# Reading a nanobody interface, one design at a time

The starting design is a 122-residue nanobody modelled against a LysR substrate binding domain-containing protein from Hyphomicrobiales. Every structure and outcome here comes from prediction, and none from laboratory measurement.

Target sequence: MVSLEREYDGTVRTFAIKDHSLFERLTPTGSTYELLNKFTSGKWTSGDVAFVISYALHGPSREVLQHQKIMSRMKIGVFSHPLWSPVPHLIYSPHPDVVATVSKAPGNYAPIAVDILTELIFGAGASVEADDE

Starting nanobody: QVQLQESGGGLVQAGGSLRLSCAASGNISSRDLLGWYRQAPGKERELVAGIRGSTSTAYADSVKGRFTISRDNAKNTVYLQMNSLKPEDTAVYYCAVIRLGTGGRASRPSYWGQGTQVTVSS

A model of the two together, with the target as the first chain:
């Protein structure tokens, strides 16, 4: 779980990711480490930024949540049906307002995405309030 | 302003070991991500190991179990222990610092060393 506050589009917003494994599965490569590598290597796109920002501001979409509910019920009640073996496509669509904001100046928001991914991957248990310099 | 100086590269036989060092001058916050990147000829630069604080580490899948990143805060130095080296590990290795919460510019590392060559012969 990660939670951090950053200025976003003129106001301070809270960015949070509750379910690390769900978020990771939704990334294009299935790896948050590889997504961070994409950012820190300069290969990020506006879509990558919007993906991270939107998920951290708004959480999983209704489609993603409904998919989770279906998969949970299949574990409980579904038996040996061959068509239940394939997993339906799971696609996260970023919130349109985030896409619009990010697309105007993606470079202003990429550092926030890096902060979120770094906290998700490297957020050790150490407190930062006493730490400095 | 931070300056980074790598050392410890060289030529080694496959299966051998090397230890890279990255001496930092200037202040590095415990919030900062310190990392080792590598770039092989004709390939893109990749983050192979990162450390935040003194104990939070992560690795690329290609080096897990063989490479270990560590930090000596008293010496302001980051290390990369590379064991069981393979020809595929041949690259220029760079030490880098990513300043978090900087806002605005780019998501790339704020500071880079000049690089040290690692060559693994078969």
């Amino acid at each position: 779980m990660v939670s951090l506050e950053r200025e976003y589009d003129g106001t301070v917003r809270t960015f949070a990711i509750k379910d690390h494994s769900l978020f990771e599965r939704l990334t294009p490569t299935g790896s948050t480490y590889e997504l961070l590598n994409k950012f820190t290597s300069g290969k990020w796109t506006s879509g990558d930024v919007a993906f991270v920002i939107s998920y951290a501001l708004h959480g999983p979409s209704r489609e993603v949540l409904q998919h989770q509910k279906i998969m949970s019920r299949m574990k409980i009640g579904v038996f040996s049906h061959p068509l239940w073996s394939p997993v339906p496509h799971l696609i996260y669509s970023p919130h349109p307002d985030v896409v619009a904001t990010v697309s105007k100046a993606p470079g202003n928001y990429a550092p926030i995405a890096v902060d979120i991914l770094t906290e998700l991957i490297f957020g050790a248990g150490a407190s930062v309030e006493a730490d400095d310099e | 302003q931070v300056q980074l100086q790598e050392s410890g590269g060289g030529l080694v036989q496959a299966g051998g070991s090397l230890r890279l060092s990255c001496a930092a001058s200037g202040n590095i916050s415990s919030r900062d991500l310190l990392g080792w990147y590598r770039q092989a000829p004709g390939k893109e630069r990749e983050l192979v190991a990162g450390i935040r604080g003194s104990t939070s580490t992560a690795y690329a899948d290609s080096v897990k179990g063989r490479f270990t990143i560590s930090r000596d805060n008293a010496k302001n130095t980051v290390y990369l222990q590379m064991n069981s080296l393979k020809p595929e590990d041949t690259a220029v290795y760079y030490c880098a610092v990513i300043r978090l919460g900087t806002g605005g510019r780019a998501s790339r590392p704020s500071y880079w060393g000049q690089g040290t060559q690692v060559t693994v012969s078969s």

Numbering runs sequentially along each chain, without an antibody scheme. Replacements are always in the nanobody.

The nanobody sits across two target helices. Its framework meets the stretch from Tyr33 to Lys43, while CDR1 and CDR2 gather around the target's Phe122. CDR3 reaches both helices, including target Thr40, Asp115 and Thr118. This design is the current lead as we begin.

## Ser110→Gln

Problem: Is the Ser110→Gln design's predicted binding stronger or weaker?

Solution: Stronger. Neither residue makes a steady target contact from this CDR3 position. Framework Leu47 gains packing against target Asn37, so the benefit may be indirect. Gln110 is carried forward.

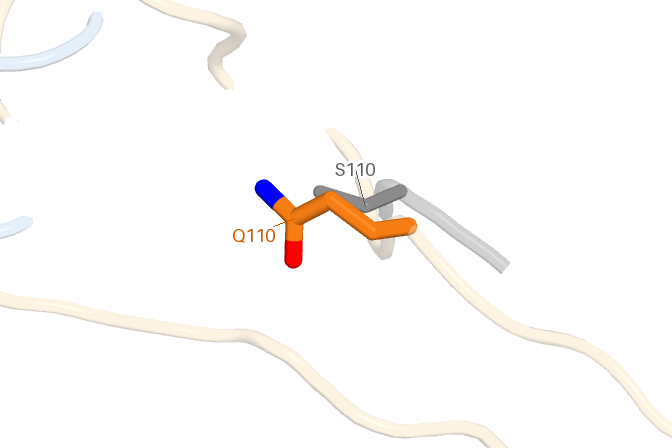
Ser110→Gln, with the old side chain gray and the new one orange; target residues, blue in these close-ups, are too distant to appear. Throughout, dashed lines are the polar contacts of just the one model drawn; the text counts only contacts that most of the models share.

## Arg52→Asn

Problem: How does Arg52→Asn change predicted affinity?

Solution: It probably lowers it sharply. In CDR2, Arg52 forms a salt bridge with target Glu119 and rests against Phe122. With asparagine, no reliable binding arrangement emerges, plausibly because it has neither the charge nor the reach. Arg52 stays.

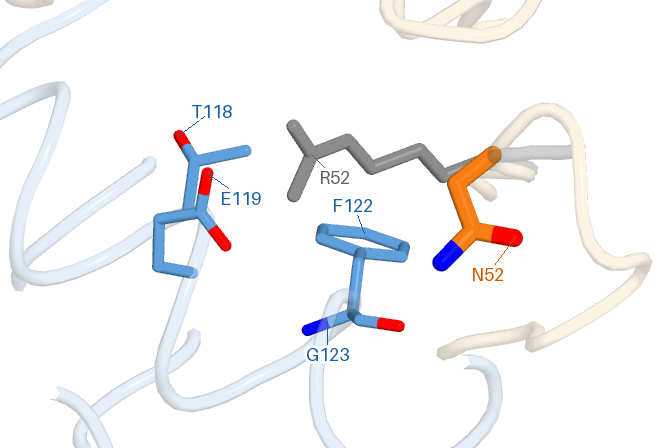
Arg52→Asn, overlaid on the earlier pose beside target Thr118, Glu119, Phe122 and Gly123.

## Leu100→Val

Problem: Does Leu100→Val leave modelled binding intact?

Solution: No, it is predicted to impair binding. Leu100 in CDR3 lies against target Thr118, whereas valine touches both Thr118 and Asp115. The contacts alone do not explain the decline, though leucine's shape may fit better. Leu100 stays.

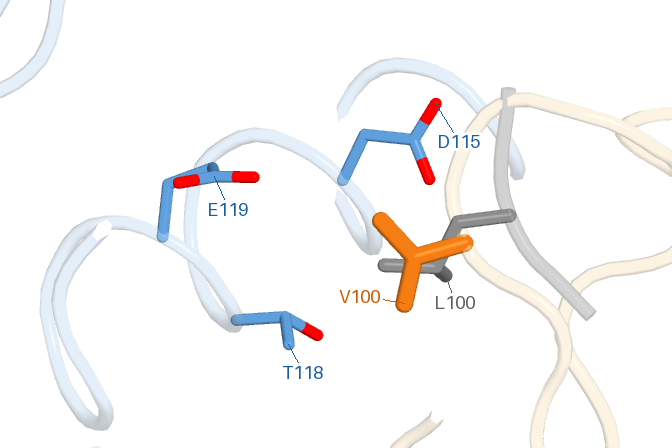
Leu100→Val beside target Asp115, Thr118 and Glu119.

## Ala58→Leu and Leu100→His

Problem: Is predicted binding preserved with Ala58→Leu and Leu100→His together?

Solution: No, it is greatly reduced in the model. In CDR2, Leu58 keeps alanine's contacts with target Tyr33 and Phe122 and adds Ile121. His100 trades Thr118 for packing and a hydrogen bond with target Glu119.

Meanwhile, nanobody Leu33 loses Thr118, and Ala60 loses its backbone hydrogen bond to Tyr33. The new contacts may come at the expense of the surrounding fit, but neither replacement can be singled out. Both are dropped.

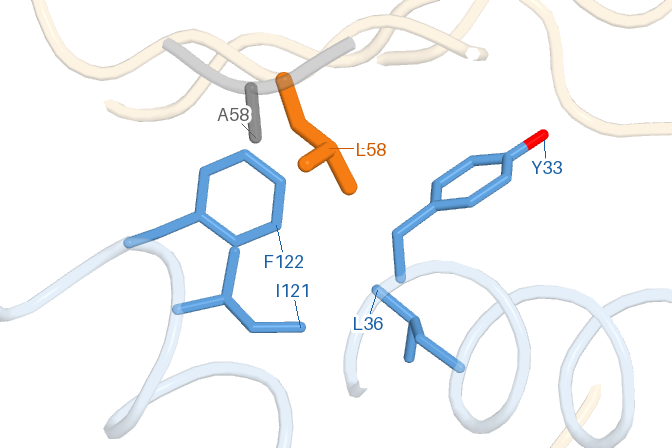
Ala58→Leu beside target Tyr33, Leu36, Ile121 and Phe122.

## Arg108→Lys

Problem: Would you expect Arg108→Lys to destabilise the complex?

Solution: Yes, it is likely destabilised. Arg108 in CDR3 lies along target Thr40, Ser41 and Gly42, while lysine touches only Gly42. Keeping the positive charge appears insufficient to reproduce arginine's behaviour. The current lead is unchanged.

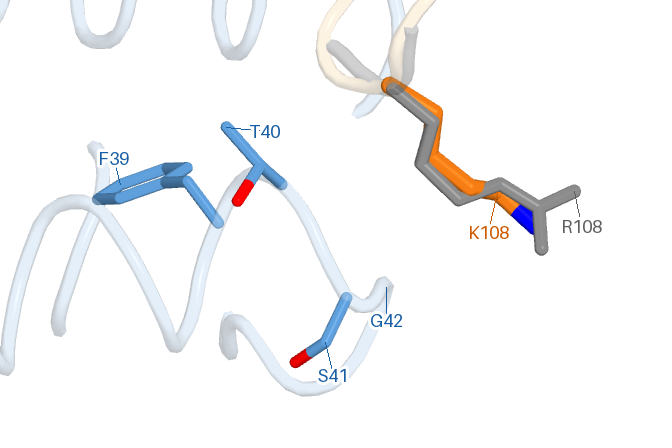
Arg108→Lys beside target Phe39, Thr40, Ser41 and Gly42.

## Ala58→Ile

Problem: Is the Ala58→Ile design's predicted binding stronger or weaker?

Solution: Much weaker. Alanine's methyl group nestles against target Tyr33 and Phe122, but with isoleucine the model cannot place the nanobody confidently. The space between these rings may be closely matched to alanine. Ala58 stays.

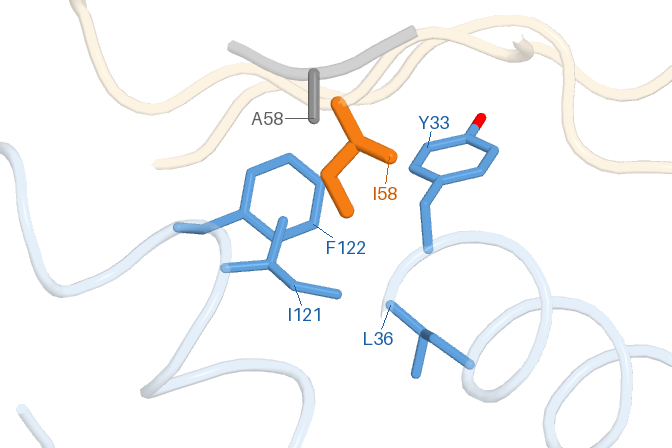
Ala58→Ile, overlaid on the earlier pose beside target Tyr33, Leu36, Ile121 and Phe122.

## Leu33→Ile

Problem: How does Leu33→Ile change predicted affinity?

Solution: It probably leaves it about the same. Both hydrophobic side chains pack against target Thr118 and Phe122 from CDR1, suggesting that either shape serves. Nanobody Ser56 loses its packing on Phe122, and Ile98 its packing on Thr40, without evident cost. The current lead keeps leucine.

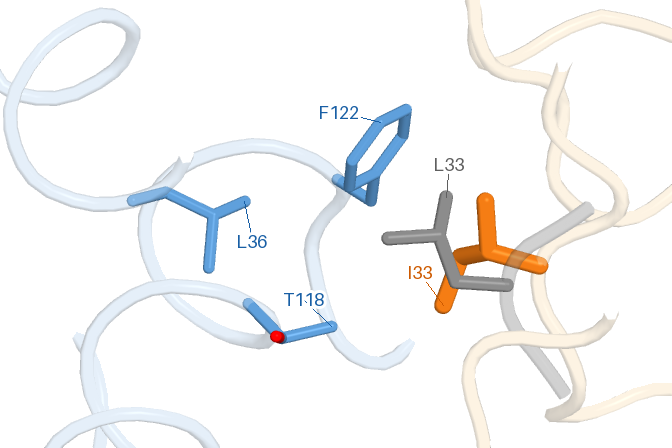
Leu33→Ile beside target Leu36, Thr118 and Phe122.

## Ala58→Gly

Problem: Does Ala58→Gly leave modelled binding intact?

Solution: No, it is predicted to impair binding severely. Without the methyl group, position 58 only grazes target Tyr33 and Phe122, and nanobody Ala60 loses its backbone hydrogen bond to Tyr33. Glycine probably leaves a gap and loosens the backbone. Ala58 stays.

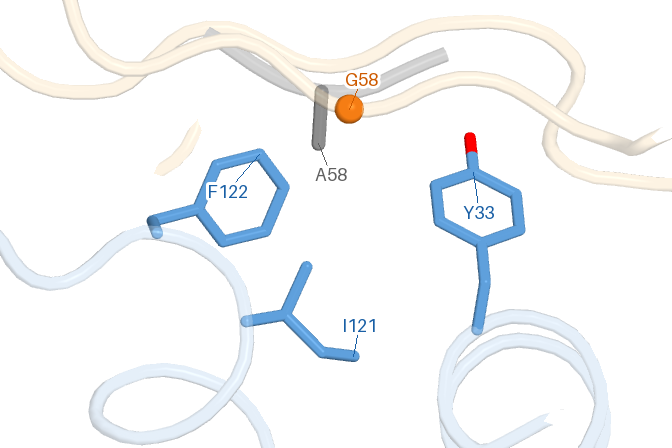
Ala58→Gly beside target Tyr33, Ile121 and Phe122.

## Arg108→Met

Problem: Is predicted binding preserved with Arg108→Met?

Solution: Preserved and improved, in the model. Methionine merely brushes target Thr40, where arginine packs along Thr40, Ser41 and Gly42. Nanobody Ser107 also loses hydrogen bonds to target Trp44 and the Phe39 backbone.

These losses do not explain the gain. Given the lysine result, an uncharged side chain may suit this spot, close to target Lys43. Met108 joins the current lead.

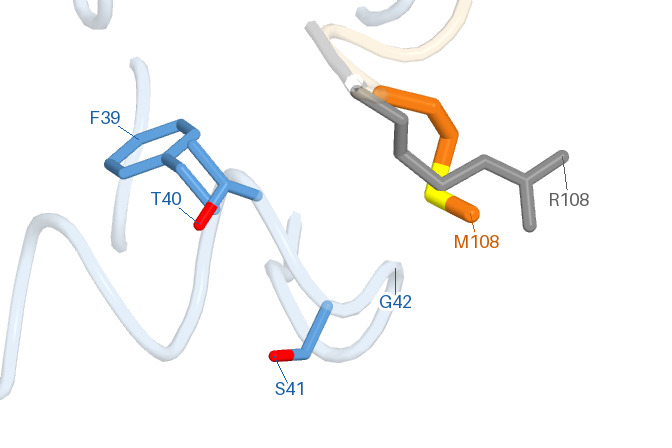
Arg108→Met beside target Phe39, Thr40, Ser41 and Gly42.

## Gly101→Tyr and Ala106→Val

Problem: Would you expect Gly101→Tyr with Ala106→Val to destabilise the complex?

Solution: Yes, it is likely destabilised badly. In the current lead, Gly101 makes a backbone hydrogen bond to target Asp115, and Ala106 lightly touches target Trp44 and Gly107. The new design has no dependable pose. Either replacement could crowd or reshape CDR3, and neither is kept.

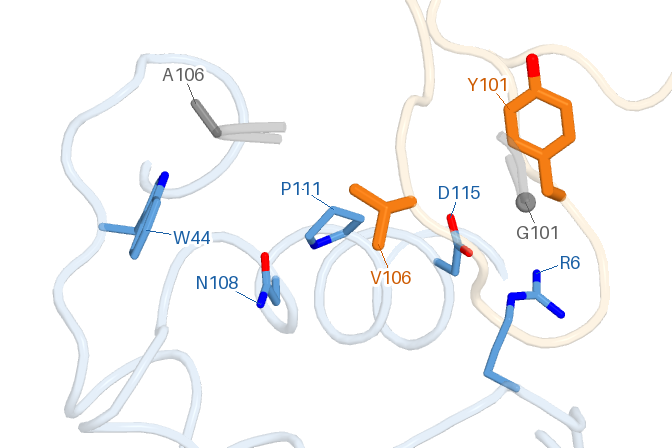
Gly101→Tyr and Ala106→Val, overlaid on the earlier pose near target Arg6, Trp44, Asn108, Pro111 and Asp115.

## Gly104→Val

Problem: Is the Gly104→Val design's predicted binding stronger or weaker?

Solution: Neither; about equal. Both residues only skim target Pro111, so this part of CDR3 probably has room for a side chain but little to offer it. Gly104 stays.

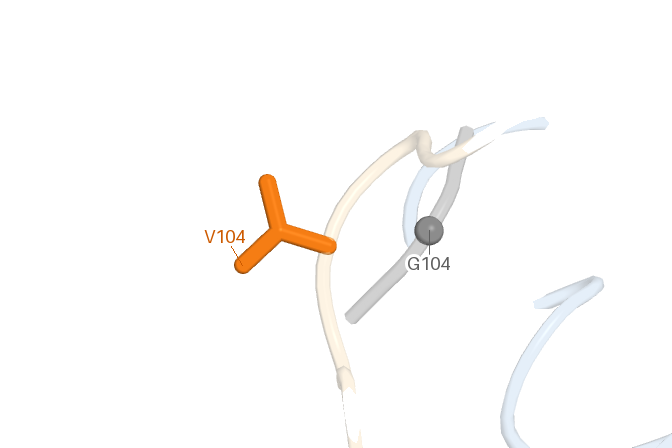
Gly104→Val, with the old nanobody overlaid on the new pose and no target residue near enough to draw.

## Ser54→Ala

Problem: How does Ser54→Ala change predicted affinity?

Solution: It probably makes little difference. Neither residue holds a target contact from this CDR2 position, so the hydroxyl seems dispensable. The current lead keeps serine.

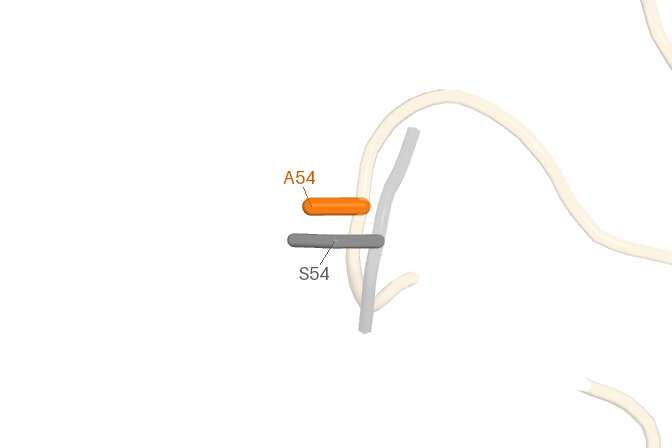
Ser54→Ala, with no target residue near enough to draw.

## Ala58→Trp

Problem: Does Ala58→Trp leave modelled binding intact?

Solution: No, it is predicted to impair binding heavily. Alanine's packing against target Tyr33 and Phe122 gives way to an uncertain pose. Aromatic rings can stack favorably, but tryptophan probably has no room to do so here. Ala58 stays.

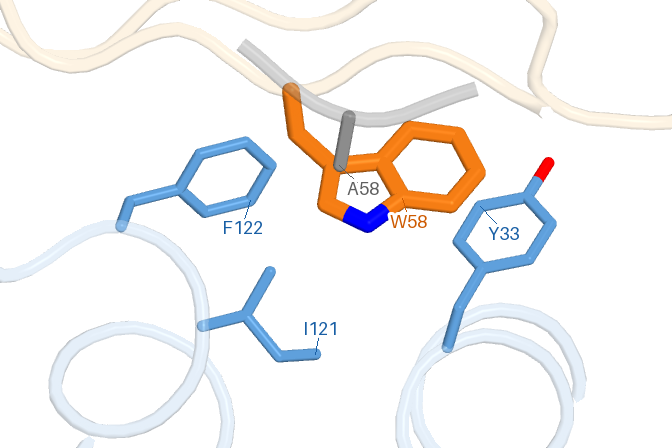
Ala58→Trp beside target Tyr33, Ile121 and Phe122.

## Ala106→Phe and Ser107→Gly

Problem: Is predicted binding preserved with Ala106→Phe and Ser107→Gly together?

Solution: Preserved and improved, by prediction. Where Ala106 makes only glancing contact, Phe106 packs against target Trp44 and Gly107 and forms a backbone hydrogen bond with Trp44. Nanobody Ser107 has no steady contact by this stage, while its glycine replacement brushes target Phe39, Thr40, Ala110, Pro111 and Val114.

The ring may supply useful packing while glycine lets CDR3 settle closer, though their contributions cannot be separated. Both join the current lead.

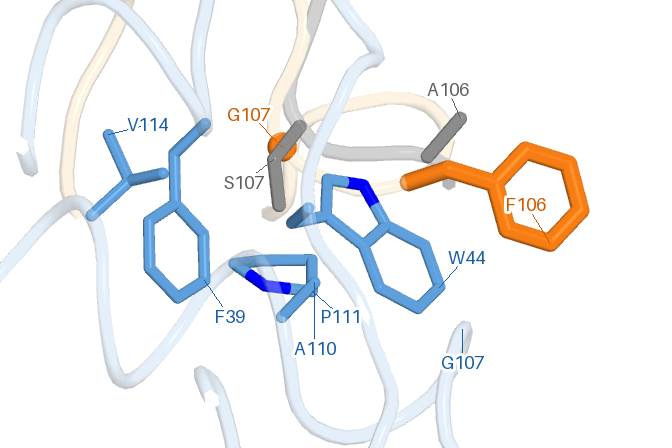
Ala106→Phe and Ser107→Gly near target Phe39, Trp44, Gly107, Ala110, Pro111 and Val114.

## Ala58→Tyr

Problem: Would you expect Ala58→Tyr to destabilise the complex?

Solution: Yes, it is likely destabilised severely. Tyrosine yields no convincing pose, whereas alanine sits against target Tyr33 and Phe122. Together with the other replacements here, this suggests a site sized for one methyl group. Ala58 stays.

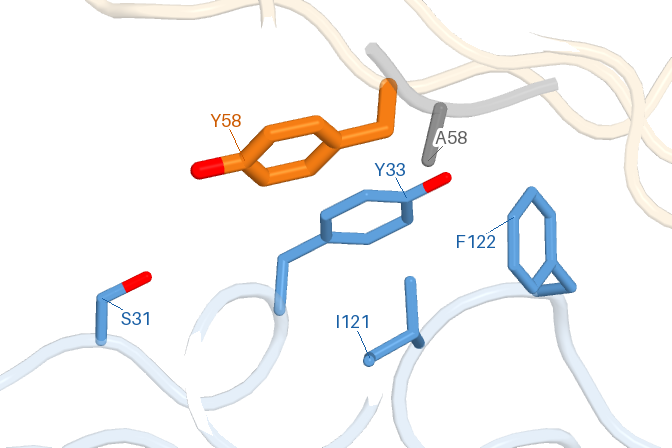
Ala58→Tyr beside target Ser31, Tyr33, Ile121 and Phe122.

## The final design

The best design overall carries Ala106→Phe, Ser107→Gly, Arg108→Met and Ser110→Gln, all in CDR3. It is predicted to bind far better than the start, with a confidently modelled interface in which Met108 now rests against target Ser41 and Gly42.

Final nanobody: QVQLQESGGGLVQAGGSLRLSCAASGNISSRDLLGWYRQAPGKERELVAGIRGSTSTAYADSVKGRFTISRDNAKNTVYLQMNSLKPEDTAVYYCAVIRLGTGGRFGMPQYWGQGTQVTVSS

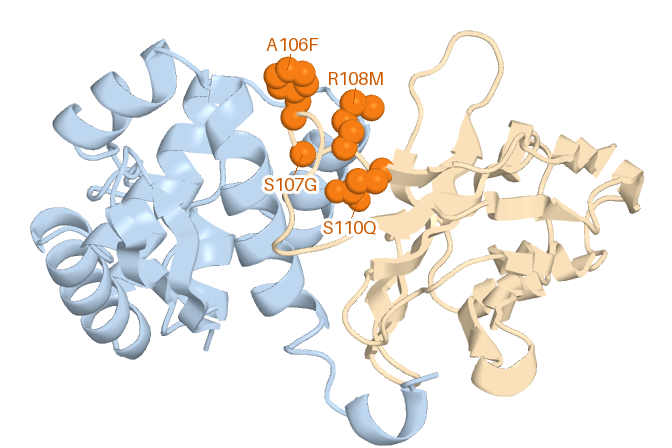
The final complex, with the target pale blue, the nanobody pale orange and the changed side chains as orange spheres.

## What this target wants

The predictions favor alanine at nanobody position 58, against target Tyr33 and Phe122, and a long, positive arginine at 52, paired with target Glu119. Near target Thr118, they favor leucine over valine at 100 and accept leucine or isoleucine at 33. Framework Tyr37, Glu44 and Leu47 also contact the target, although no design tests them.

Further along CDR3, they favor aromatic Phe106 against target Trp44, paired with a glycine at 107, then uncharged Met108 and polar Gln110. Positions 54 and 104 tolerate the modest changes tried.

They argue against enlarging or removing the side chain at 58, asparagine at 52, lysine at 108, and Tyr101 combined with Val106. Extra contacts alone do not ensure better predicted binding.